The target's very first residue, a methionine, lies in the binding site, along with hydrophobic strands and an acidic loop. That target is a cyanophage baseplate Pam3 plug gp18 domain-containing protein from Enterobacteriaceae, possibly a single domain of it, and the binder is a nanobody. None of these binders has been made or tested, so all structures and binding effects are predictions.

Target sequence: MIVIPLNSEPNQSLTITLDSVEHSLTIKEAGGSMVMTIVRDGKTIISNTRLLSGTLIVPYTYLEAGNFIFLTDDEEMPYYTKFDRQVLLYVSAAELEQYR

Starting nanobody: EVQLVESGGGLVQPGGSLRLSCAASGRTSRIIRSAWYRQAPGKGRELVAGILIRGSTKYADSVKGRFTISRDNAKNTLYLQMNSLRPEDTAVYYCAAQVFGPFVPTNWKEEAFDYWGQGTLVTVSS

Here is the predicted structure of the unmutated complex.
Amino acid sequence: MIVIPLNSEPNQSLTITLDSVEHSLTIKEAGGSMVMTIVRDGKTIISNTRLLSGTLIVPYTYLEAGNFIFLTDDEEMPYYTKFDRQVLLYVSAAELEQYR
Amino acid sequence: EVQLVESGGGLVQPGGSLRLSCAASGRTSRIIRSAWYRQAPGKGRELVAGILIRGSTKYADSVKGRFTISRDNAKNTLYLQMNSLRPEDTAVYYCAAQVFGPFVPTNWKEEAFDYWGQGTLVTVSS
């Protein structure tokens, strides 16, 4: 599992290589919640998707690929003012397969 | 599997200090949250302190400023430094761990934690 570094900013983008594949992650504030866009290897897999606590962010996949999850305090929703203590994790495809 | 073993409990005077340890073994790389819970006689088990993967911490109001949770990743050991101890801190203290899996609750209820130690007794008495 890999911790994705986030700034406490209402809008941010980062590019990161995960499992030897380039990802572009965009996280924005929208209407009191956070939304995420993921581009994997140049292909958008989710767009402006609302982030939840403790839920895999990419809805079920037909691909053998990793996924993302937010860990928060006491089921609070992901929100940029709290990113210093909330954790975004990347979980590899191999790790996900261990739990099926 | 993960195994947790607490140590460091004992008898201490009010105002004293004690450090609890929880040694983790087995598949410890799956741990995403760790916590200390305590259970006083005749009471339910309550959260004392918790720590997320990569360091974010939480404390019960009754222990803030007196207790510090920490983790040594090289030793797979969770610590609870307890200062300014009071008689109401008397309890059996339990180490708990949550591992990544198909269901990842983010609340601090006992049910969110997958593995538990056997407990270590702390008695604070004048």
């Amino acid at each position: 599992m890999i911790v994705i570094p986030l700034n406490s900013e209402p809008n941010q983008s980062l590019t990161i290589t995960l499992d030897s594949v380039e990802h572009s992650l965009t996280i924005k504030e929208a209407g009191g919640s956070m939304v995420m866009t993921i581009v994997r290897d140049g292909k958008t897999i989710i767009s402006n998707t609302r982030l939840l606590s403790g839920t895999l962010i990419v809805p079920y996949t037909y691909l053998e690929a990793g996924n993302f999850i937010f860990l928060t305090d006491d089921e609070e929703m992901p929100y940029y003012t709290k990113f210093d203590r909330q954790v975004l994790l990347y979980v590899s495809a191999a790790e996900l397969e261990q739990y099926r | 599997e993960v195994q947790l073993v607490e140590s460091g409990g004992g008898l201490v005077q009010p105002g004293g200090s004690l450090r609890l340890s929880c040694a983790a073994s087995g598949r410890t790389s799956r741990i995403i949250r760790s916590a200390w819970y305590r259970q006083a006689p005749g009471k339910g088990r309550e959260l004392v302190a918790g720590i997320l993967i990569r360091g974010s911490t939480k404390y019960a109001d009754s222990v803030k400023g007196r207790f510090t949770i920490s983790r040594d990743n090289a030793k797979n050991t969770l610590y609870l430094q307890m200062n300014s101890l009071r008689p109401e801190d008397t309890a059996v203290y339990y180490c708990a761990a949550q591992v990544f899996g198909p269901f990842v609750p983010t609340n601090w209820k006992e049910e969110a934690f997958d593995y538990w130690g056997q407990g270590t007794l702390v008695t604070v008495s004048s």

Numbering runs sequentially along each chain and follows no antibody scheme. Each design is built on, and compared with, the parent, meaning the best design so far.

## Design 1

Problem: In the binder's CDR3, Thr106 hydrogen-bonds to target Ser53 and rests against Leu71 and Glu75. What does p.Thr106Asp do?

Solution: The score is about level, and the parent stays. Aspartate keeps those contacts and adds hydrogen bonds to target Thr72, perhaps offset by the cost of placing negative charge beside an acidic loop.

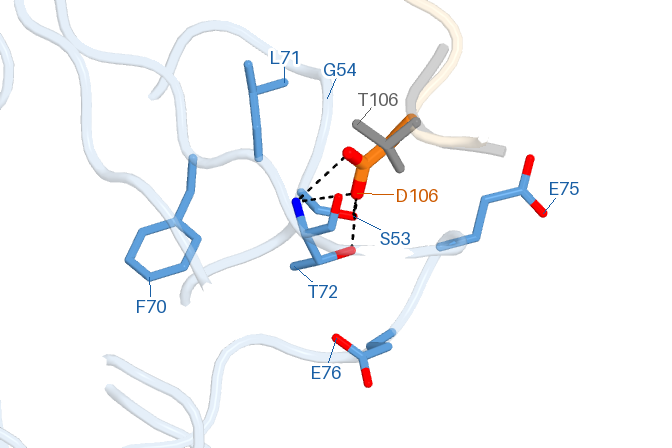
The p.Thr106Asp site, with the old side chain gray, the new one orange, and target residues including Ser53, Thr72 and Glu75 blue. Each close-up shows one of several predicted models, with close polar atoms joined by dashes; some don't hold up in repeat predictions, and the text doesn't count them.

## Design 2

Problem: Binder Gly101, in CDR3, only grazes target Tyr99. Does p.Gly101His change anything?

Solution: Predicted binding is much the same, so glycine remains. Histidine finds no steady partner, and contacts gained and lost elsewhere may cancel.

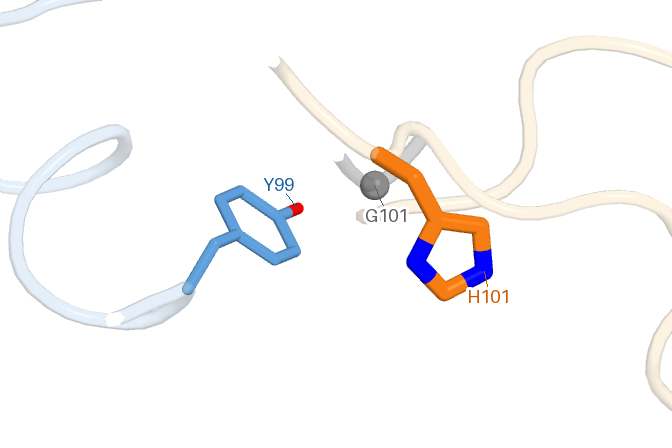
The p.Gly101His site with target Tyr99.

## Design 3

Problem: Binder Arg30, in CDR1, brushes target Met1 and Tyr99, while binder Thr106 bonds to target Ser53. How does p.Arg30Ala/p.Thr106Ser fare?

Solution: It roughly ties with the parent and is set aside. Alanine lies against target Tyr99. Serine preserves the bonds to target Ser53 and the Asp74 and Glu75 backbone, suggesting that threonine's methyl group is dispensable.

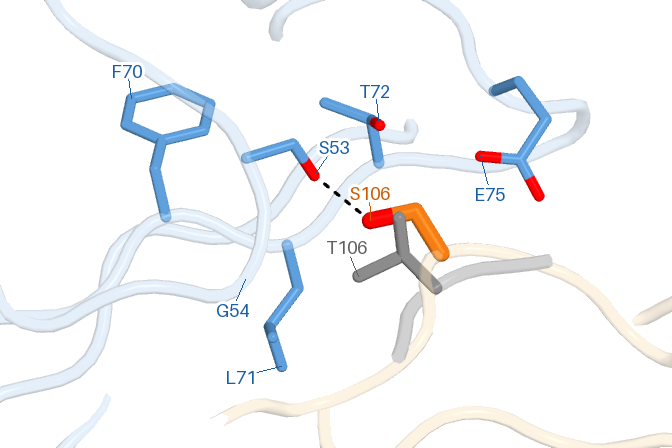
The p.Thr106Ser site with target Ser53, Leu71 and Glu75.

## Design 4

Problem: Return to binder Gly101 and its faint contact with target Tyr99. What follows from p.Gly101Lys?

Solution: This is a far better predicted binder and becomes the parent. Lysine merely skims target Ile69 and Tyr99, so its own contacts do not explain the gain. Elsewhere, binder Arg33, Arg54 and Phe100 gain hydrogen bonds to target Thr72, Gln86 and Tyr99, respectively. Lysine may settle the loop or complement an acidic target in a way that the mostly neutral histidine does not.

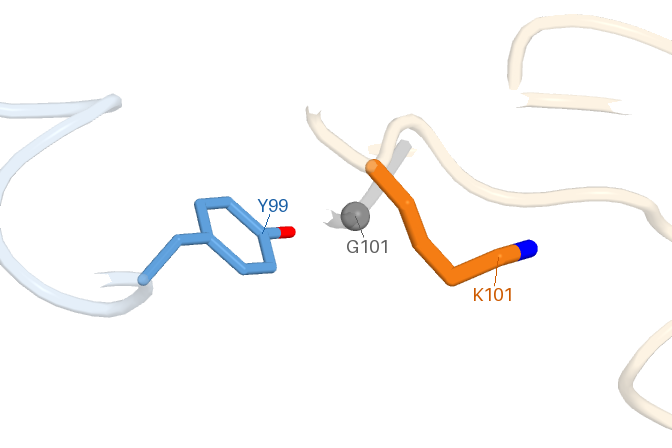
The p.Gly101Lys site with target Tyr99.

## Design 5

Problem: Binder Arg30 now hovers near target Met1, Glu95, Gln98 and Tyr99. Does hydrophobic p.Arg30Leu make a difference?

Solution: Hardly any, by the score, and the parent stands. Leucine leans on target Glu95, a charged partner that probably offers it little.

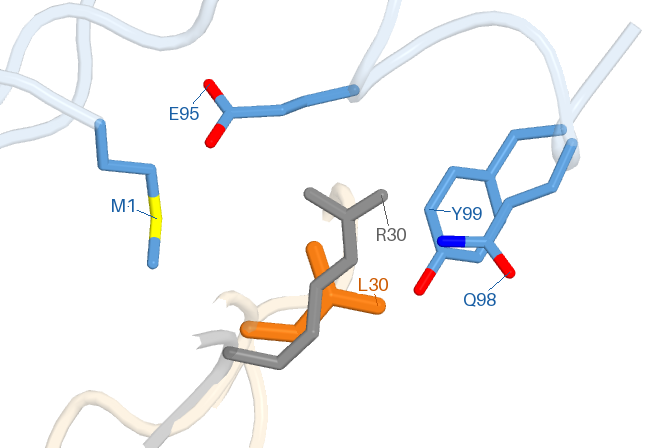
The p.Arg30Leu site with target Met1, Glu95, Gln98 and Tyr99.

## Design 6

Problem: Binder Ile32, in CDR1, sits against target Met1 and Leu71. What happens when p.Ile32Val trims one carbon?

Solution: The result is a comparable predicted binder, which is not kept. Valine reaches both partners, so either branched hydrophobic side chain seems sufficient.

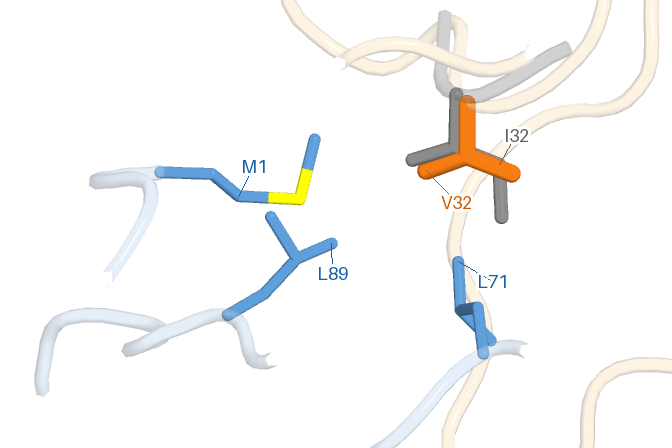
The p.Ile32Val site with target Met1, Leu71 and Leu89.

## Design 7

Problem: Binder Ser29, in CDR1, scarcely reaches target Met1. What does p.Ser29Thr bring?

Solution: The score hardly moves, and serine stays. Threonine makes the same marginal contact, so its extra methyl group apparently goes unused.

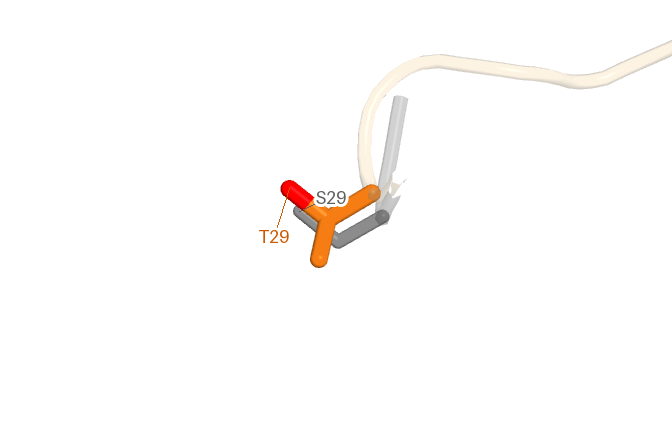
A close-up of p.Ser29Thr, with no target residue near enough to draw.

## Design 8

Problem: In CDR2, binder Arg54 lies across target Val3, Asp84 and Val87 and hydrogen-bonds to the Phe83 and Gln86 backbone. Where does p.Arg54Asn rank?

Solution: It is superior by the score and is carried forward. Asparagine retains target Val3 and Val87, and binder Ile53 now reaches that same Val3. A compact side chain may let CDR2 fit this hydrophobic patch more closely, outweighing the polar contacts lost.

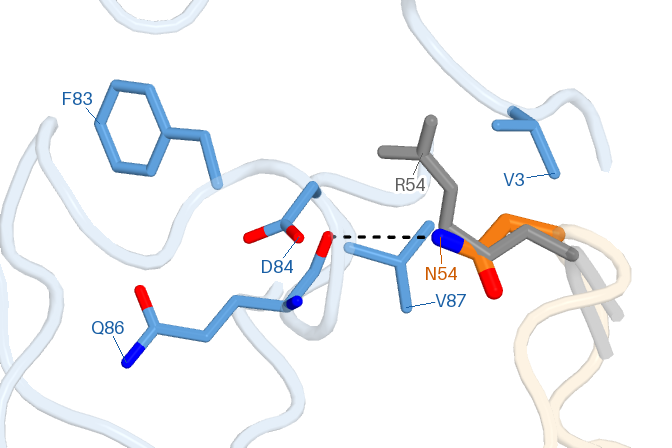
The p.Arg54Asn site with target Val3, Asp84, Gln86 and Val87.

## Design 9

Problem: Binder Phe103, in CDR3, rests on target Thr55. What does removing its ring with p.Phe103Gly do?

Solution: It yields a far poorer predicted binder, and phenylalanine stays. Glycine only grazes target Gly54, while binder Phe100 leaves target Leu56 and binder Lys58 loses its salt bridge to target Asp73. Added flexibility probably compounds the lost packing.

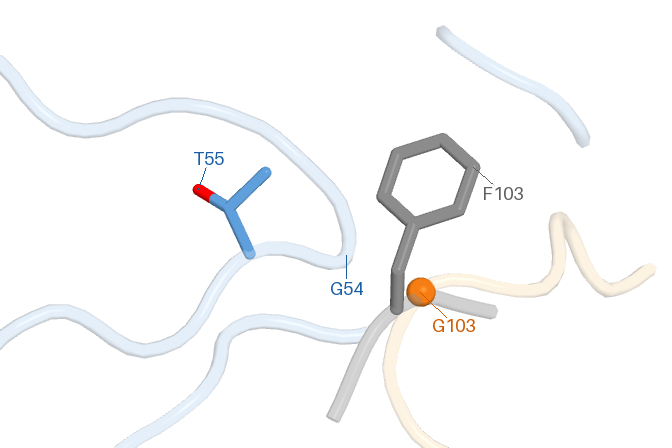
The p.Phe103Gly site with target Gly54 and Thr55.

## Design 10

Problem: Binder Arg30 now hydrogen-bonds to target Tyr99. Binder Pro102, in CDR3, nestles against target Leu56 and Tyr99 and pairs with the Leu56 backbone. What comes of p.Arg30Gly/p.Pro102Ala?

Solution: Inferior by the score, the pair is dropped. Glycine bonds to target Tyr99 through its backbone, but alanine holds target Leu56 only loosely. Losing proline's rigid ring is a plausible cause, although neither substitution is tried alone.

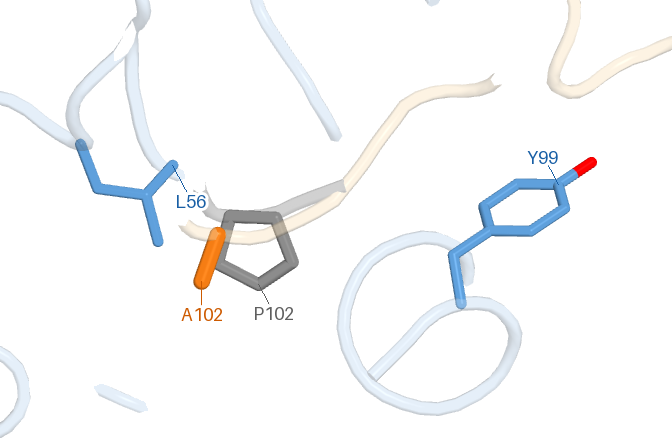
The p.Pro102Ala site with target Leu56 and Tyr99.

## Design 11

Problem: In the binder's CDR1, Arg27 hydrogen-bonds to target Gln98 and Ser29 brushes target Met1. How does p.Arg27Trp/p.Ser29Gly compare?

Solution: Predicted binding is essentially unchanged, and the parent remains. Both new residues make only glancing contact, which suggests that the bond to target Gln98 contributes little.

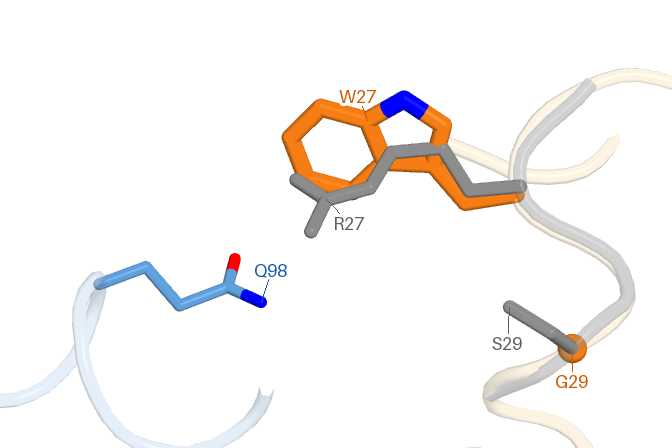
The p.Arg27Trp/p.Ser29Gly sites with target Gln98.

## Design 12

Problem: Binder Thr106 now bonds to target Ser53, Thr72 and Glu75 through its side chain, and to Asp74 and Glu75 through its backbone. What is the effect of p.Thr106Gly?

Solution: The design is a poorer predicted binder and is discarded. The backbone pairing survives, but the side-chain contacts vanish. Since aspartate and serine are tolerated, this position seems to want a small polar side chain, for hydrogen bonding or for restraining the loop.

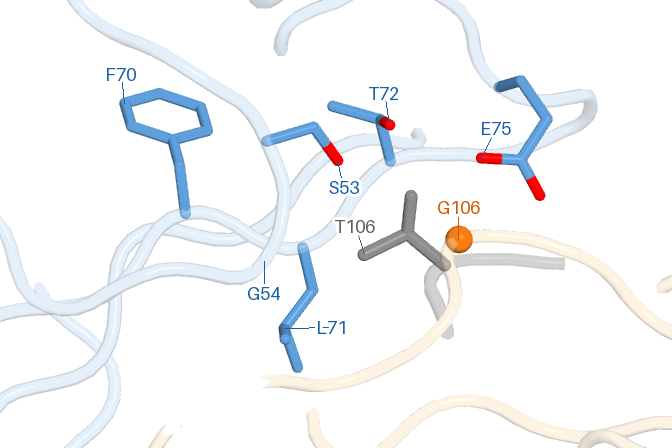
The p.Thr106Gly site with target Ser53, Thr72 and Glu75.

## Design 13

Problem: Binder Ile53, in CDR2, fits against target Val3, Val87 and Leu89. How does this patch respond to p.Ile53Tyr?

Solution: By the score the design is inferior, so isoleucine stays. Tyrosine reaches target Met1 and bonds to its backbone but gives up Val87, and binder Phe100 loses its bond to target Tyr99. The patch appears to prefer a branched aliphatic shape to a long aromatic one.

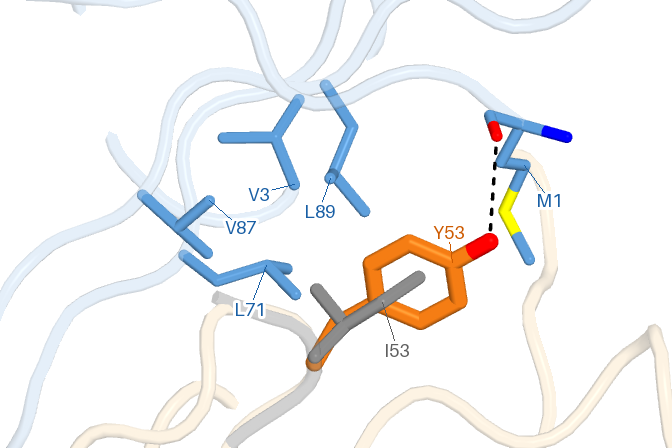
The p.Ile53Tyr site with target Met1, Val3, Val87 and Leu89.

## Design 14

Problem: Binder Val104, in CDR3, touches target Gly54 and pairs with its backbone. What does p.Val104Pro do?

Solution: It scores about even and is not adopted. Proline, which has no amide hydrogen, loses the pairing but adds contact with target Ile69, possibly a fair exchange.

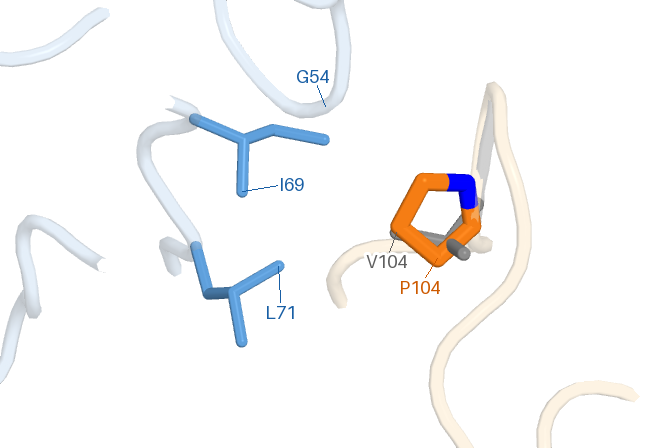
The p.Val104Pro site with target Gly54, Ile69 and Leu71.

## Design 15

Problem: Consider binder Thr106 again, bonded to target Ser53, Thr72 and Glu75. Where does p.Thr106Asn land?

Solution: The two are similar predicted binders, and threonine remains. Asparagine keeps bonds to target Ser53 and Thr72 and adds others to the Phe70 and Thr72 backbone. Once a small polar residue is present, further bonds may only repay the cost of displacing water.

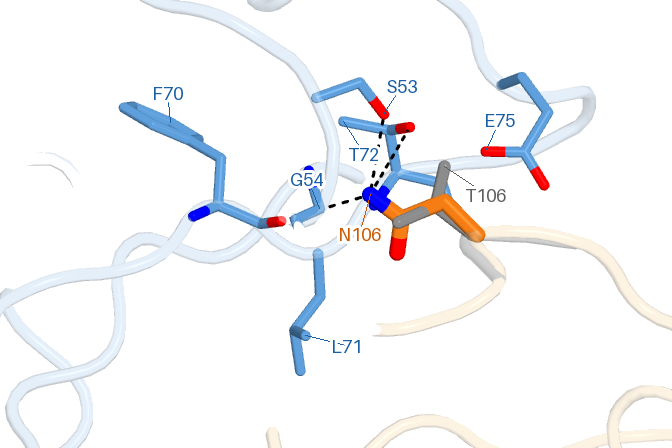
The p.Thr106Asn site with target Ser53, Phe70 and Thr72.

## Design 16

Problem: Binder Arg30 bonds to target Tyr99, while binder Trp108, in CDR3, now just skims target Asp73. What results from p.Arg30Ser/p.Trp108Tyr?

Solution: A better predicted binder emerges and becomes the parent. Serine only brushes target Met1, but tyrosine settles against target Asp73, and binder Lys58 adds a salt bridge to target Asp74. The smaller ring may suit the acidic loop, though the credit cannot be divided between the substitutions.

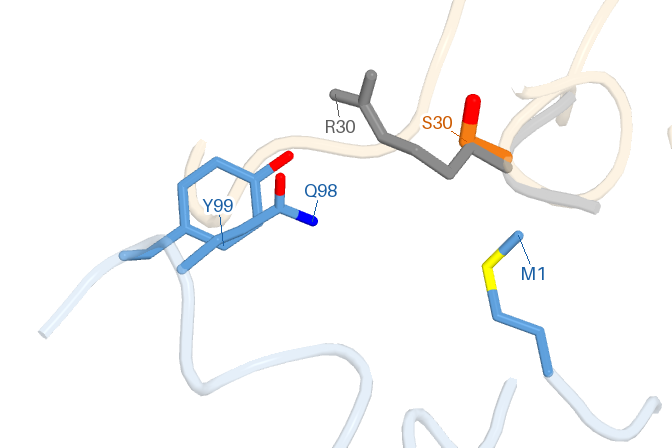
The p.Arg30Ser site with target Met1, Gln98 and Tyr99.

## Design 17

Problem: Binder Arg33, in CDR1, hydrogen-bonds to the backbone of target Thr72. How does p.Arg33Phe fare?

Solution: It is far inferior by the score, and arginine is retained. Phenylalanine finds no lasting contact, the nanobody shifts, and binder Leu52 leaves target Leu71 and Val87. Arginine's bond, which a phenyl ring cannot supply, probably helps position the binder.

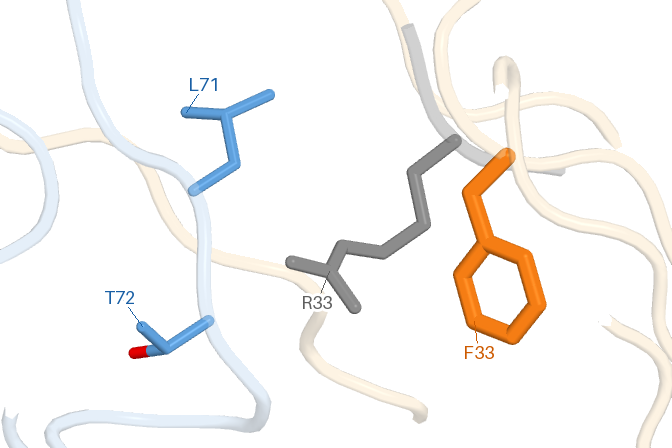
The p.Arg33Phe site with target Leu71 and Thr72.

## Design 18

Problem: Binder Leu52, in CDR2, contacts target Leu71 and Val87, and binder Pro102 holds target Leu56 and Tyr99. What does p.Leu52Tyr/p.Pro102Leu produce?

Solution: It produces a far poorer predicted binder, so the parent stands. Tyrosine keeps leucine's partners and bonds to the target Thr72 backbone, while binder Arg33 loses its own bond there. Binder Leu102 abandons proline's partners for target Arg100. Either disruption, or both, could explain the fall.

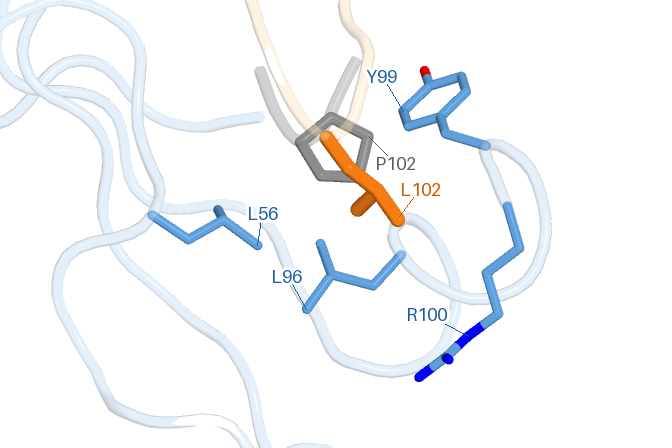
The p.Pro102Leu site with target Leu56, Tyr99 and Arg100.

## What the target wants

Design 16 ranks highest and is a far better predicted binder than the start. It carries p.Arg30Ser/p.Arg54Asn/p.Gly101Lys/p.Trp108Tyr, and its interface is modelled with confidence.

Final nanobody: EVQLVESGGGLVQPGGSLRLSCAASGRTSSIIRSAWYRQAPGKGRELVAGILINGSTKYADSVKGRFTISRDNAKNTLYLQMNSLRPEDTAVYYCAAQVFKPFVPTNYKEEAFDYWGQGTLVTVSS

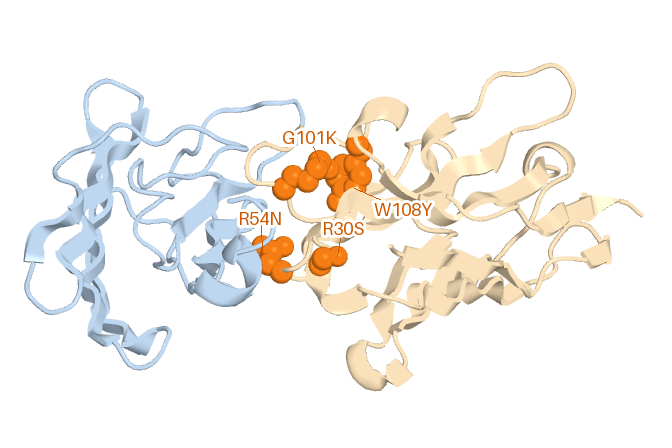
The whole final complex, with the target pale blue, the binder pale orange, and side chains that differ from the start as orange spheres.

The predictions favor hydrophobic cover for the target's strands. Binder Ile32 (or valine), Leu52 and Ile53 together meet target Met1, Val3, Leu71, Val87 and Leu89, with asparagine preferred to arginine at binder position 54. In CDR3, Phe100, never varied, spans target Met1, Leu56, Ile69, Val91, Leu96 and Tyr99, while binder Pro102 and Phe103 hold target Leu56 and Thr55. Lysine is favored at binder position 101 despite little direct contact.

Along the target loop from Thr72 to Glu75, the predictions favor polar binder residues: Arg33 for the backbone, Lys58 for the aspartates, and a small hydrogen-bonding side chain at 106. Binder Tyr108 is supported only in company with Ser30.

Binder positions 27, 29 and 30 appear permissive. The predictions argue against glycine at 103 or 106, phenylalanine at 33, tyrosine at 53 and, less certainly because it is never changed alone, replacing Pro102.